# Shaping a minibinder against a YqcI/YcgG family protein

The target is a YqcI/YcgG family protein from Actinomycetes: MTDIPVGTFTSLQQDSACLFATRARLEAAPVFDGTDAFTAGRAAAPALVDFAWRAQAEELDGLVLELTYRPLGADLDTLAVTVRQVISGLLDAIGTDPGTALRDAGTPGWWLTLAGTRWFVVVFAPCYPSTSPRSTHGLTSTFLLLQPVHSFDRHASPKGSVIAPVVRQRIRDAHTVAGCPYDPALAQQDIEALKFIAPLHQDDPPVTWWQPGLHCPETA

The starting design is a 68-residue minibinder: MMTILQLMKVDVYKSQLAYFLKTYGTDLDSPKARKFLAKAERLLERAYKETGSEEYKAALEIVRAIRR

A model of the two together, with the target as the first chain:
């Protein structure tokens, strides 16, 4: 019997005793074993489209892409290129020009749109230190967690609805009680693309992975 | 030490909570908002019990304060 390689994410998910019926529901795209990140993105597109069609009805929370070739996530500069290429491959396979889709990624209000929905993306990679929440803790794979936005799309005005002052204050008060200050008005100015790839250390510059030739902060 | 699966679960709830807080504009007590916050509270409570993570505890306290 041939042992088909099972990706690290799928192995961890299977080893969890109770599959989280009351927790986040994650699925994995087929593991990508190649070396080309654009090809990885193109290869993942059918799984993403299928996931997007099913996500609201099945209450799915995230799709995980695993790239097993360690050099793709071995340092932050390479990781930025990897992420741009994976997302470009996804866009290309779905019929959207990557350059056009990413042109305004550095502005508030931009969202990555794939298969008719908007996505949060978070990246985990071997280059992160063990103290980082993005660390893979010794695993060699790079992971992209793609989370479709659902359930609140109709409440969230496309123009970034103005949060009522009483709601804004209630949210601010809740964060103050928790010791985690938060200003909803400032949060509406967030650039979502900057959240995809965390810097290696807290004070490092943000990673502008969507810009060709500018995602590598090697220049002083 | 959290596994990468646990870290991904944390990020799902943090992302959805942030989206809810950032873009929901008119009524935290709507049926959809109450359902989301009730689910978030149950999941964060379990995650905190299973991991002891202060990050989950802080998020749980935020959700509880909003629901009050």

Every structure and every effect on binding described here comes from computation, and none has been measured.

## Helix 1 and its neighbors

Trial 1 changes binder Leu7 to Val and Leu21 to Lys in helix 1, and Arg46 to Lys in helix 2. Predicted binding is weaker. Leu21 originally rests against target Ile171, Leu7 only grazes the target, and Arg46 has no steady partner. The variant cannot be placed reliably, but a charge beside Ile171 is a plausible cost. The starting sequence remains the working design.

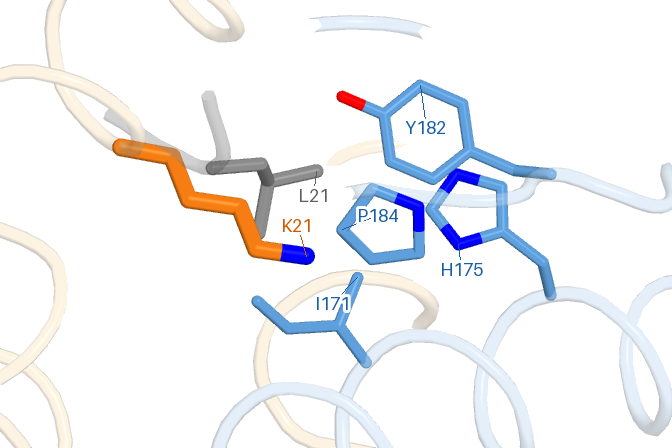
Leu21 to Lys is overlaid on the earlier pose near target Ile171 and His175, with the old side chain gray, the new one orange and target residues blue. Dashes in these pictures mark polar contacts in a single prediction; the text goes by what most predictions agree on, which may be fewer bonds.

Trial 2 combines Ser15 to Glu and Tyr19 to Phe in helix 1 with Thr26 to Lys in the following loop. The modelled interface deteriorates sharply, and the set is dropped. Binder Ser15 and Tyr19 hydrogen-bond to target Gln147 and Arg118, respectively, while Thr26 makes no lasting contact. The new geometry is uncertain, although glutamate may be too large and too charged for serine's place beside target Phe120.

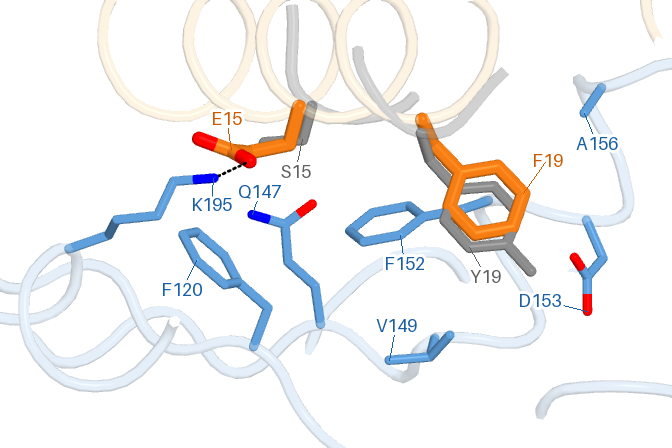
Tyr19 to Phe and Ser15 to Glu are shown with target Phe120, Gln147 and Phe152.

Trial 3, Ile62 to Asn in helix 3, is computed to be unfavorable. The isoleucine lies against target Ala174 and His175. No dependable pose emerges with asparagine, whose polar amide probably covers this helical surface less well. Ile62 stays.

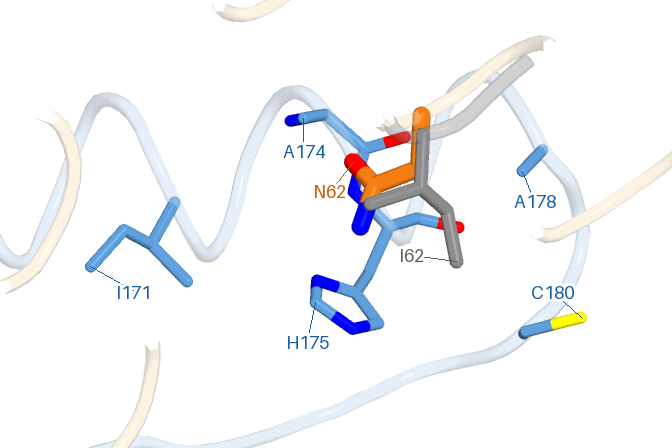
Ile62 to Asn is overlaid near target Ala174 and His175.

Trial 4 changes Val12 to Thr and Leu21 to Ile in helix 1, and loop residue Leu28 to Phe. Predicted binding weakens, so none is kept. Binder Val12 meets target Ala24, Asp61 and Gln147, while the leucines meet target Ile171 and Val167, respectively. Added polarity or altered shape could disturb these fits, but the variant's contacts are unresolved.

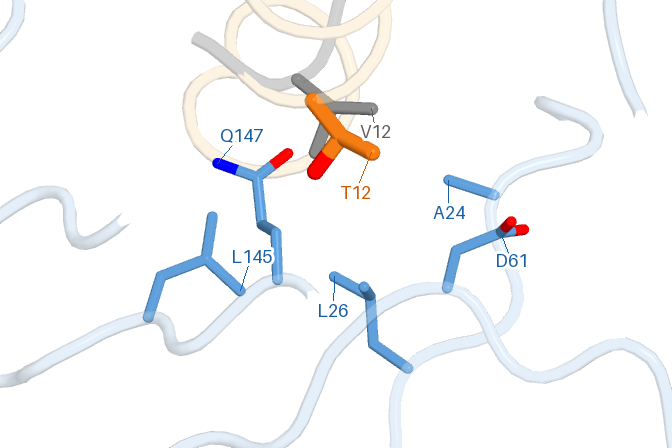
Val12 to Thr is shown with target Ala24, Asp61 and Gln147.

Trial 5, Phe36 to Leu in helix 2, leaves predicted binding essentially unchanged. Phenylalanine has no regular partner, and leucine merely brushes target His155. Contacts appear elsewhere, including a hydrogen bond from binder Tyr13 to the backbone of target Arg23, without net benefit. The working design keeps Phe36.

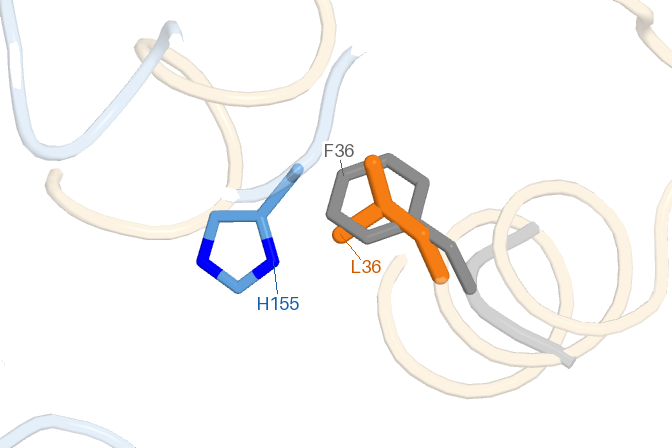
Phe36 to Leu is overlaid beside target His155.

Trial 6 brings together Tyr19 to Thr and Leu21 to Phe in helix 1 and Ile66 to Glu in helix 3. The combination is computed to be unfavorable and is set aside. Binder Tyr19 nestles among target Trp111, Phe120, Val149 and Phe152, a surface that threonine is probably too short to cover. With no trustworthy pose, the other substitutions, near target Ile171 and Arg170, remain possible causes.

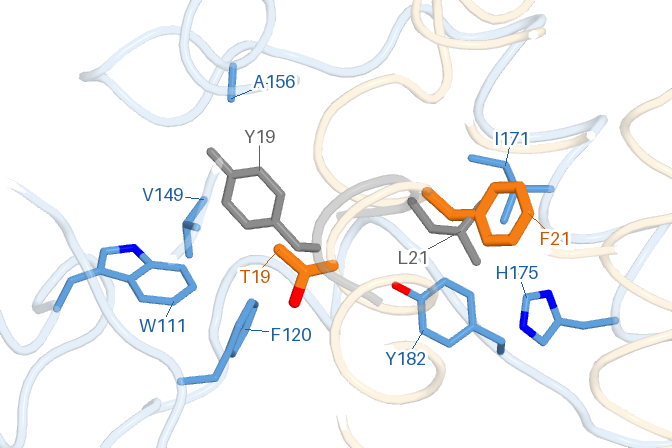
Tyr19 to Thr and Leu21 to Phe are overlaid near target Trp111, Phe120 and Ile171.

Trial 7 changes Met8 to Tyr and Tyr19 to Asp in helix 1, and Leu43 to Glu in helix 2. Predicted binding is much weaker. Binder Met8 occupies a hydrophobic patch that includes target Val64, Phe124 and Phe143, and Leu43 touches target Thr22. The variant's position is unclear, but a rigid ring may crowd the patch, and both new carboxylates replace side chains that supply nonpolar contact. All are discarded.

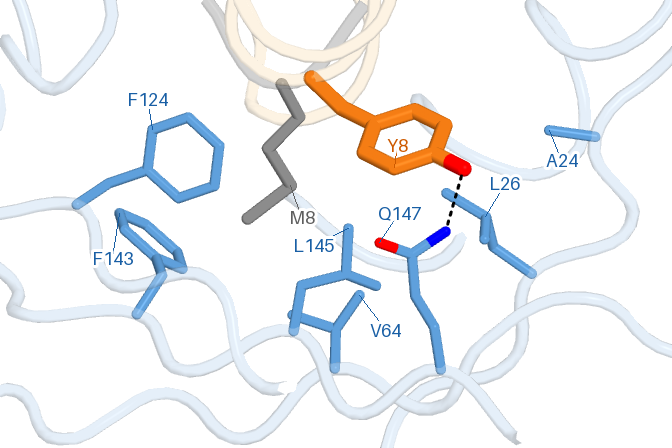
Met8 to Tyr is shown with target Val64, Phe124 and Phe143.

## The rim of the interface

In trial 8, Glu50 to Tyr in helix 2, the modelled interface deteriorates. Glu50 has no consistent contact with the target, and the variant yields no reliable complex, so contacts do not explain the loss. Glutamate is retained.

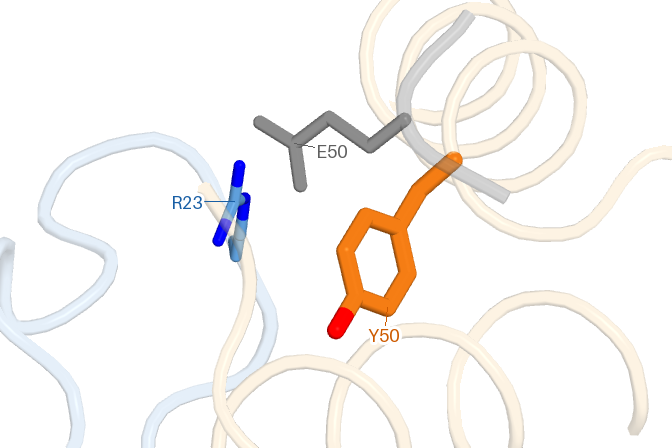
Glu50 to Tyr is overlaid near target Arg23.

Trial 9 reverses a loop charge with Asp29 to Lys, and predicted binding is weaker. Asp29 has no stable partner, and the lysine cannot be located with confidence. Repulsion from target Arg170 is conceivable, though no contact establishes it. Asp29 stays.

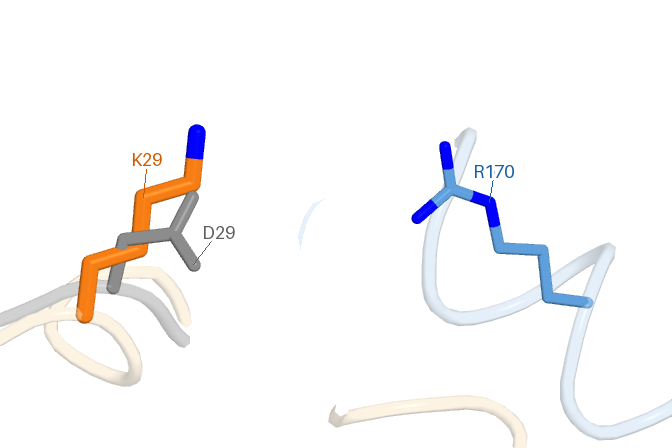
Asp29 to Lys is shown with target Arg170.

## The surface around target Phe152

Trial 10 changes Leu5 to Ser, Tyr19 to Phe and Thr23 to Asn, all in helix 1. Predicted binding is about the same, and the working design stands. Binder Ser5 keeps target Leu12 and Gln13 but loses Phe9, while binder Asn23 just reaches target Ser161. Phe19 gives up target Trp111, Phe120 and the Arg118 hydrogen bond, yet holds Val149 and Phe152 and adds Asp153 and Ala156. The tyrosine hydroxyl thus seems dispensable, which points toward Ser15 to Glu or Thr26 to Lys as the problem in trial 2.

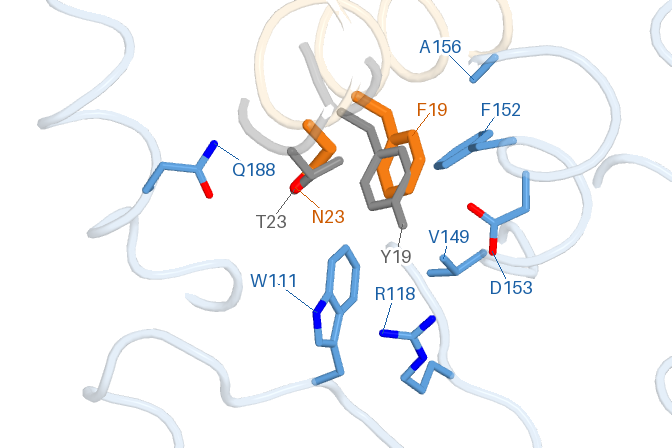
Tyr19 to Phe and Thr23 to Asn are shown with target Arg118, Val149 and Phe152.

Trial 11 makes Tyr19 to Leu alone, which is computed to be unfavorable and is not adopted. The leucine's contacts are uncertain. Since phenylalanine is tolerated in trial 10, the surface around target Val149 and Phe152 appears to prefer a broad aromatic ring to a branched aliphatic group.

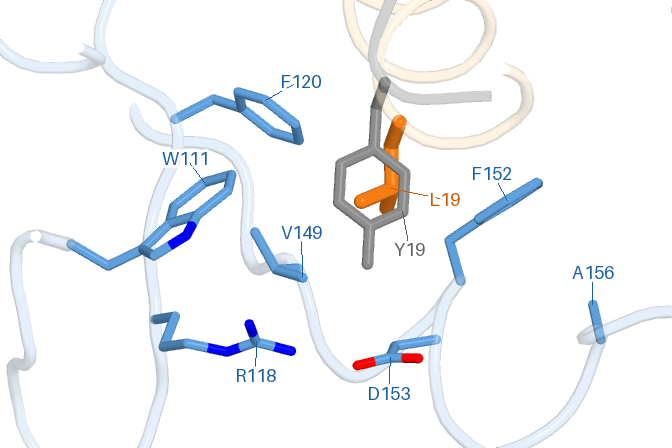
Tyr19 to Leu is shown with target Trp111, Phe120, Val149 and Phe152.

## Contacts across the three helices

Trial 12 changes Leu7 to Phe in helix 1, with Glu54 to Pro and Ala65 to Leu in helix 3. The modelled interface improves. Phe7 settles against target His137, which leucine only skims. Leu65 extends an existing contact with target Ala174 to Val177, and Pro54 lightly touches target Gln202. Elsewhere, binder Glu55 gains target Pro133, while binder Met8 and Val12 shed some contacts. Larger nonpolar side chains may fill the edges better, though no substitution is isolated. All three enter the working design.

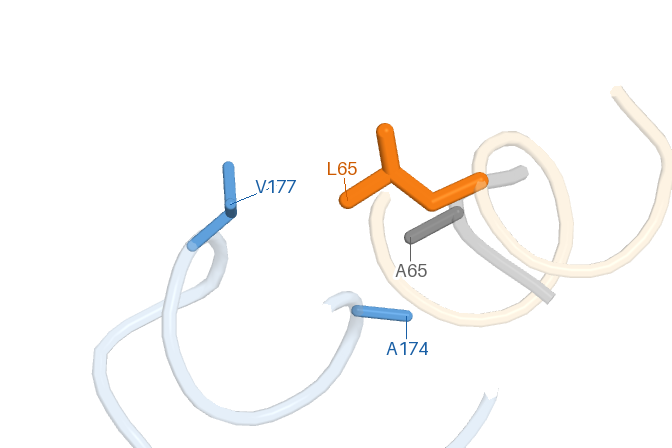
Ala65 to Leu is overlaid beside target Ala174 and Val177.

With trial 13, Lys39 to Arg in helix 2, predicted binding is stronger. Lysine forms a salt bridge with target Asp15, whereas arginine lies against target Thr22 and approaches the like charge of target Arg23. This exchange does not readily explain the gain, but Arg39 is carried forward.

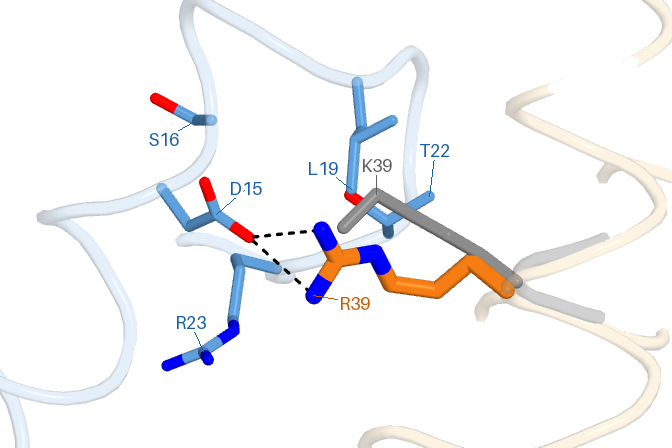
Lys39 to Arg is shown with target Asp15, Thr22 and Arg23.

## Helix 1 and the adjoining loop

Trial 14 changes Leu5 to Lys, Lys9 to Val and Gln16 to Arg along helix 1, and is computed to be strongly favorable. Arg16 preserves glutamine's contacts with target Phe152 and His155, adding a salt bridge to Asp61 and a hydrogen bond to His155. Val9 meets target Ala24 as lysine does, and Lys5 loses touch with target Phe9. Binder Tyr19 gains a hydrogen bond to target Asp153, although losses elsewhere include the salt bridge from binder Lys22 to target Asp190. Arginine's reach and charge offer the likeliest explanation, but the credit belongs to the group, which joins the working design.

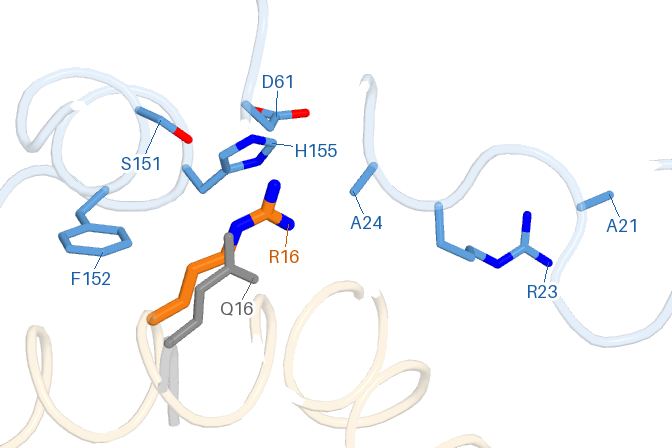
Gln16 to Arg is shown with target Asp61, Phe152 and His155.

Trial 15 combines Gln6 to Ser and Met8 to Tyr in helix 1 with Leu28 to Ile in the loop. The modelled interface deteriorates greatly, and none is kept. Binder Gln6 lies against target Phe20, and Leu28 has only a glancing contact with target Ile163. No firm pose is available, but this second large loss involving Tyr8 suggests that the patch at target Val64, Phe124 and Phe143 prefers flexible, nonpolar methionine.

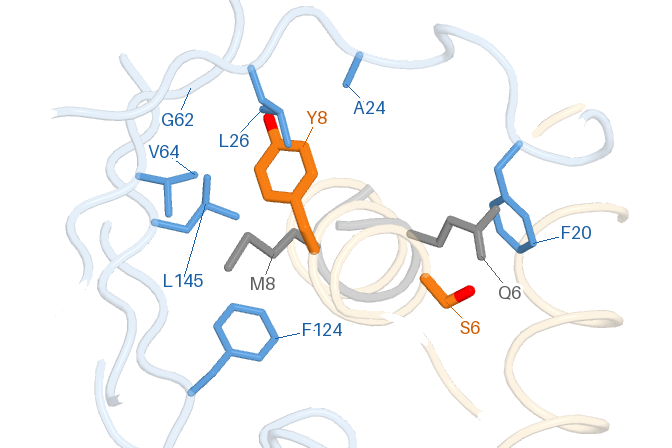
Met8 to Tyr and Gln6 to Ser are overlaid near target Phe20, Val64 and Phe124.

Trial 16 restores three starting residues through Val9 to Lys, Arg16 to Gln and Leu65 to Ala. Predicted binding is far weaker, so the working design is unchanged. The new arrangement is uncertain, but glutamine cannot form the salt bridge to target Asp61, and alanine probably falls short of target Arg170 and Ile171, which binder Leu65 now contacts from helix 3. The change beside target Ala24 may also contribute.

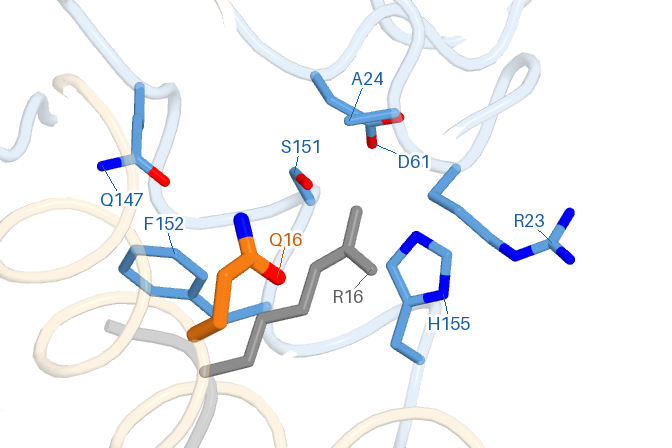
Arg16 to Gln is overlaid near target Asp61, Phe152 and His155.

Trial 17 changes Ser15 to Ala in helix 1, with Tyr24 to Pro and Thr26 to Ser in the loop. The set is computed to be roughly neutral and is not carried forward. Ala15 stays against target Phe120 and Phe152 without the hydrogen bond to Gln147. Pro24 loses target Arg168, while Ser26 gains target Ile163, and helix 3 regains target Ala174. Small size may matter more than the hydroxyl at position 15, although the gains could mask a loss.

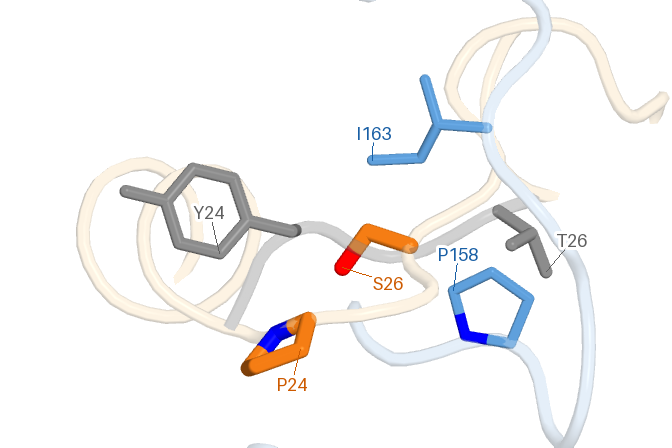
Thr26 to Ser and Tyr24 to Pro are overlaid near target Pro158 and Ile163.

## The interface as a whole

The best design overall is the working design from trial 14: MMTIKQFMVVDVYKSRLAYFLKTYGTDLDSPKARKFLARAERLLERAYKETGSPEYKAALEIVRLIRR

It carries Leu5 to Lys, Leu7 to Phe, Lys9 to Val, Gln16 to Arg, Lys39 to Arg, Glu54 to Pro and Ala65 to Leu. Its predicted binding is far stronger than that of the starting design, and its interface is modelled with confidence.

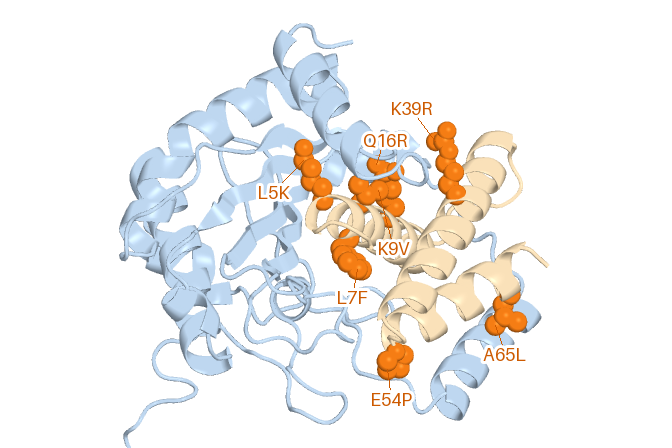
The final complex shows the target in pale blue and the binder in pale orange, with side chains that differ from the start as orange spheres.

The predictions favor a binder whose first helix carries most of the interface. Nonpolar Ile4 and Met8 cover the patch around target Phe143, with binder Phe7 against target His137 and binder Val9 and Val12 against target Ala24. Around target Phe152, the preferred arrangement is a small residue at binder position 15, arginine at 16 and an aromatic ring at 19. Complementary charges line the helix, pairing binder Asp11, Arg16 and Lys22 with target Arg134, Asp61 and Glu192, respectively. Helix 3 adds hydrophobic Ile62, Leu65 and Ile66 along the target helix bearing Ile171 and His175, and helix 2 does better with arginine than lysine at position 39.

Single substitutions argue against leucine at binder position 19, asparagine at 62, lysine at 29 and tyrosine at 50, the last two for reasons the contacts leave open. With less certainty, because they occur only in combinations, the predictions also disfavor tyrosine at 8, glutamate at 15, short polar residues at 19 and replacement of Leu21.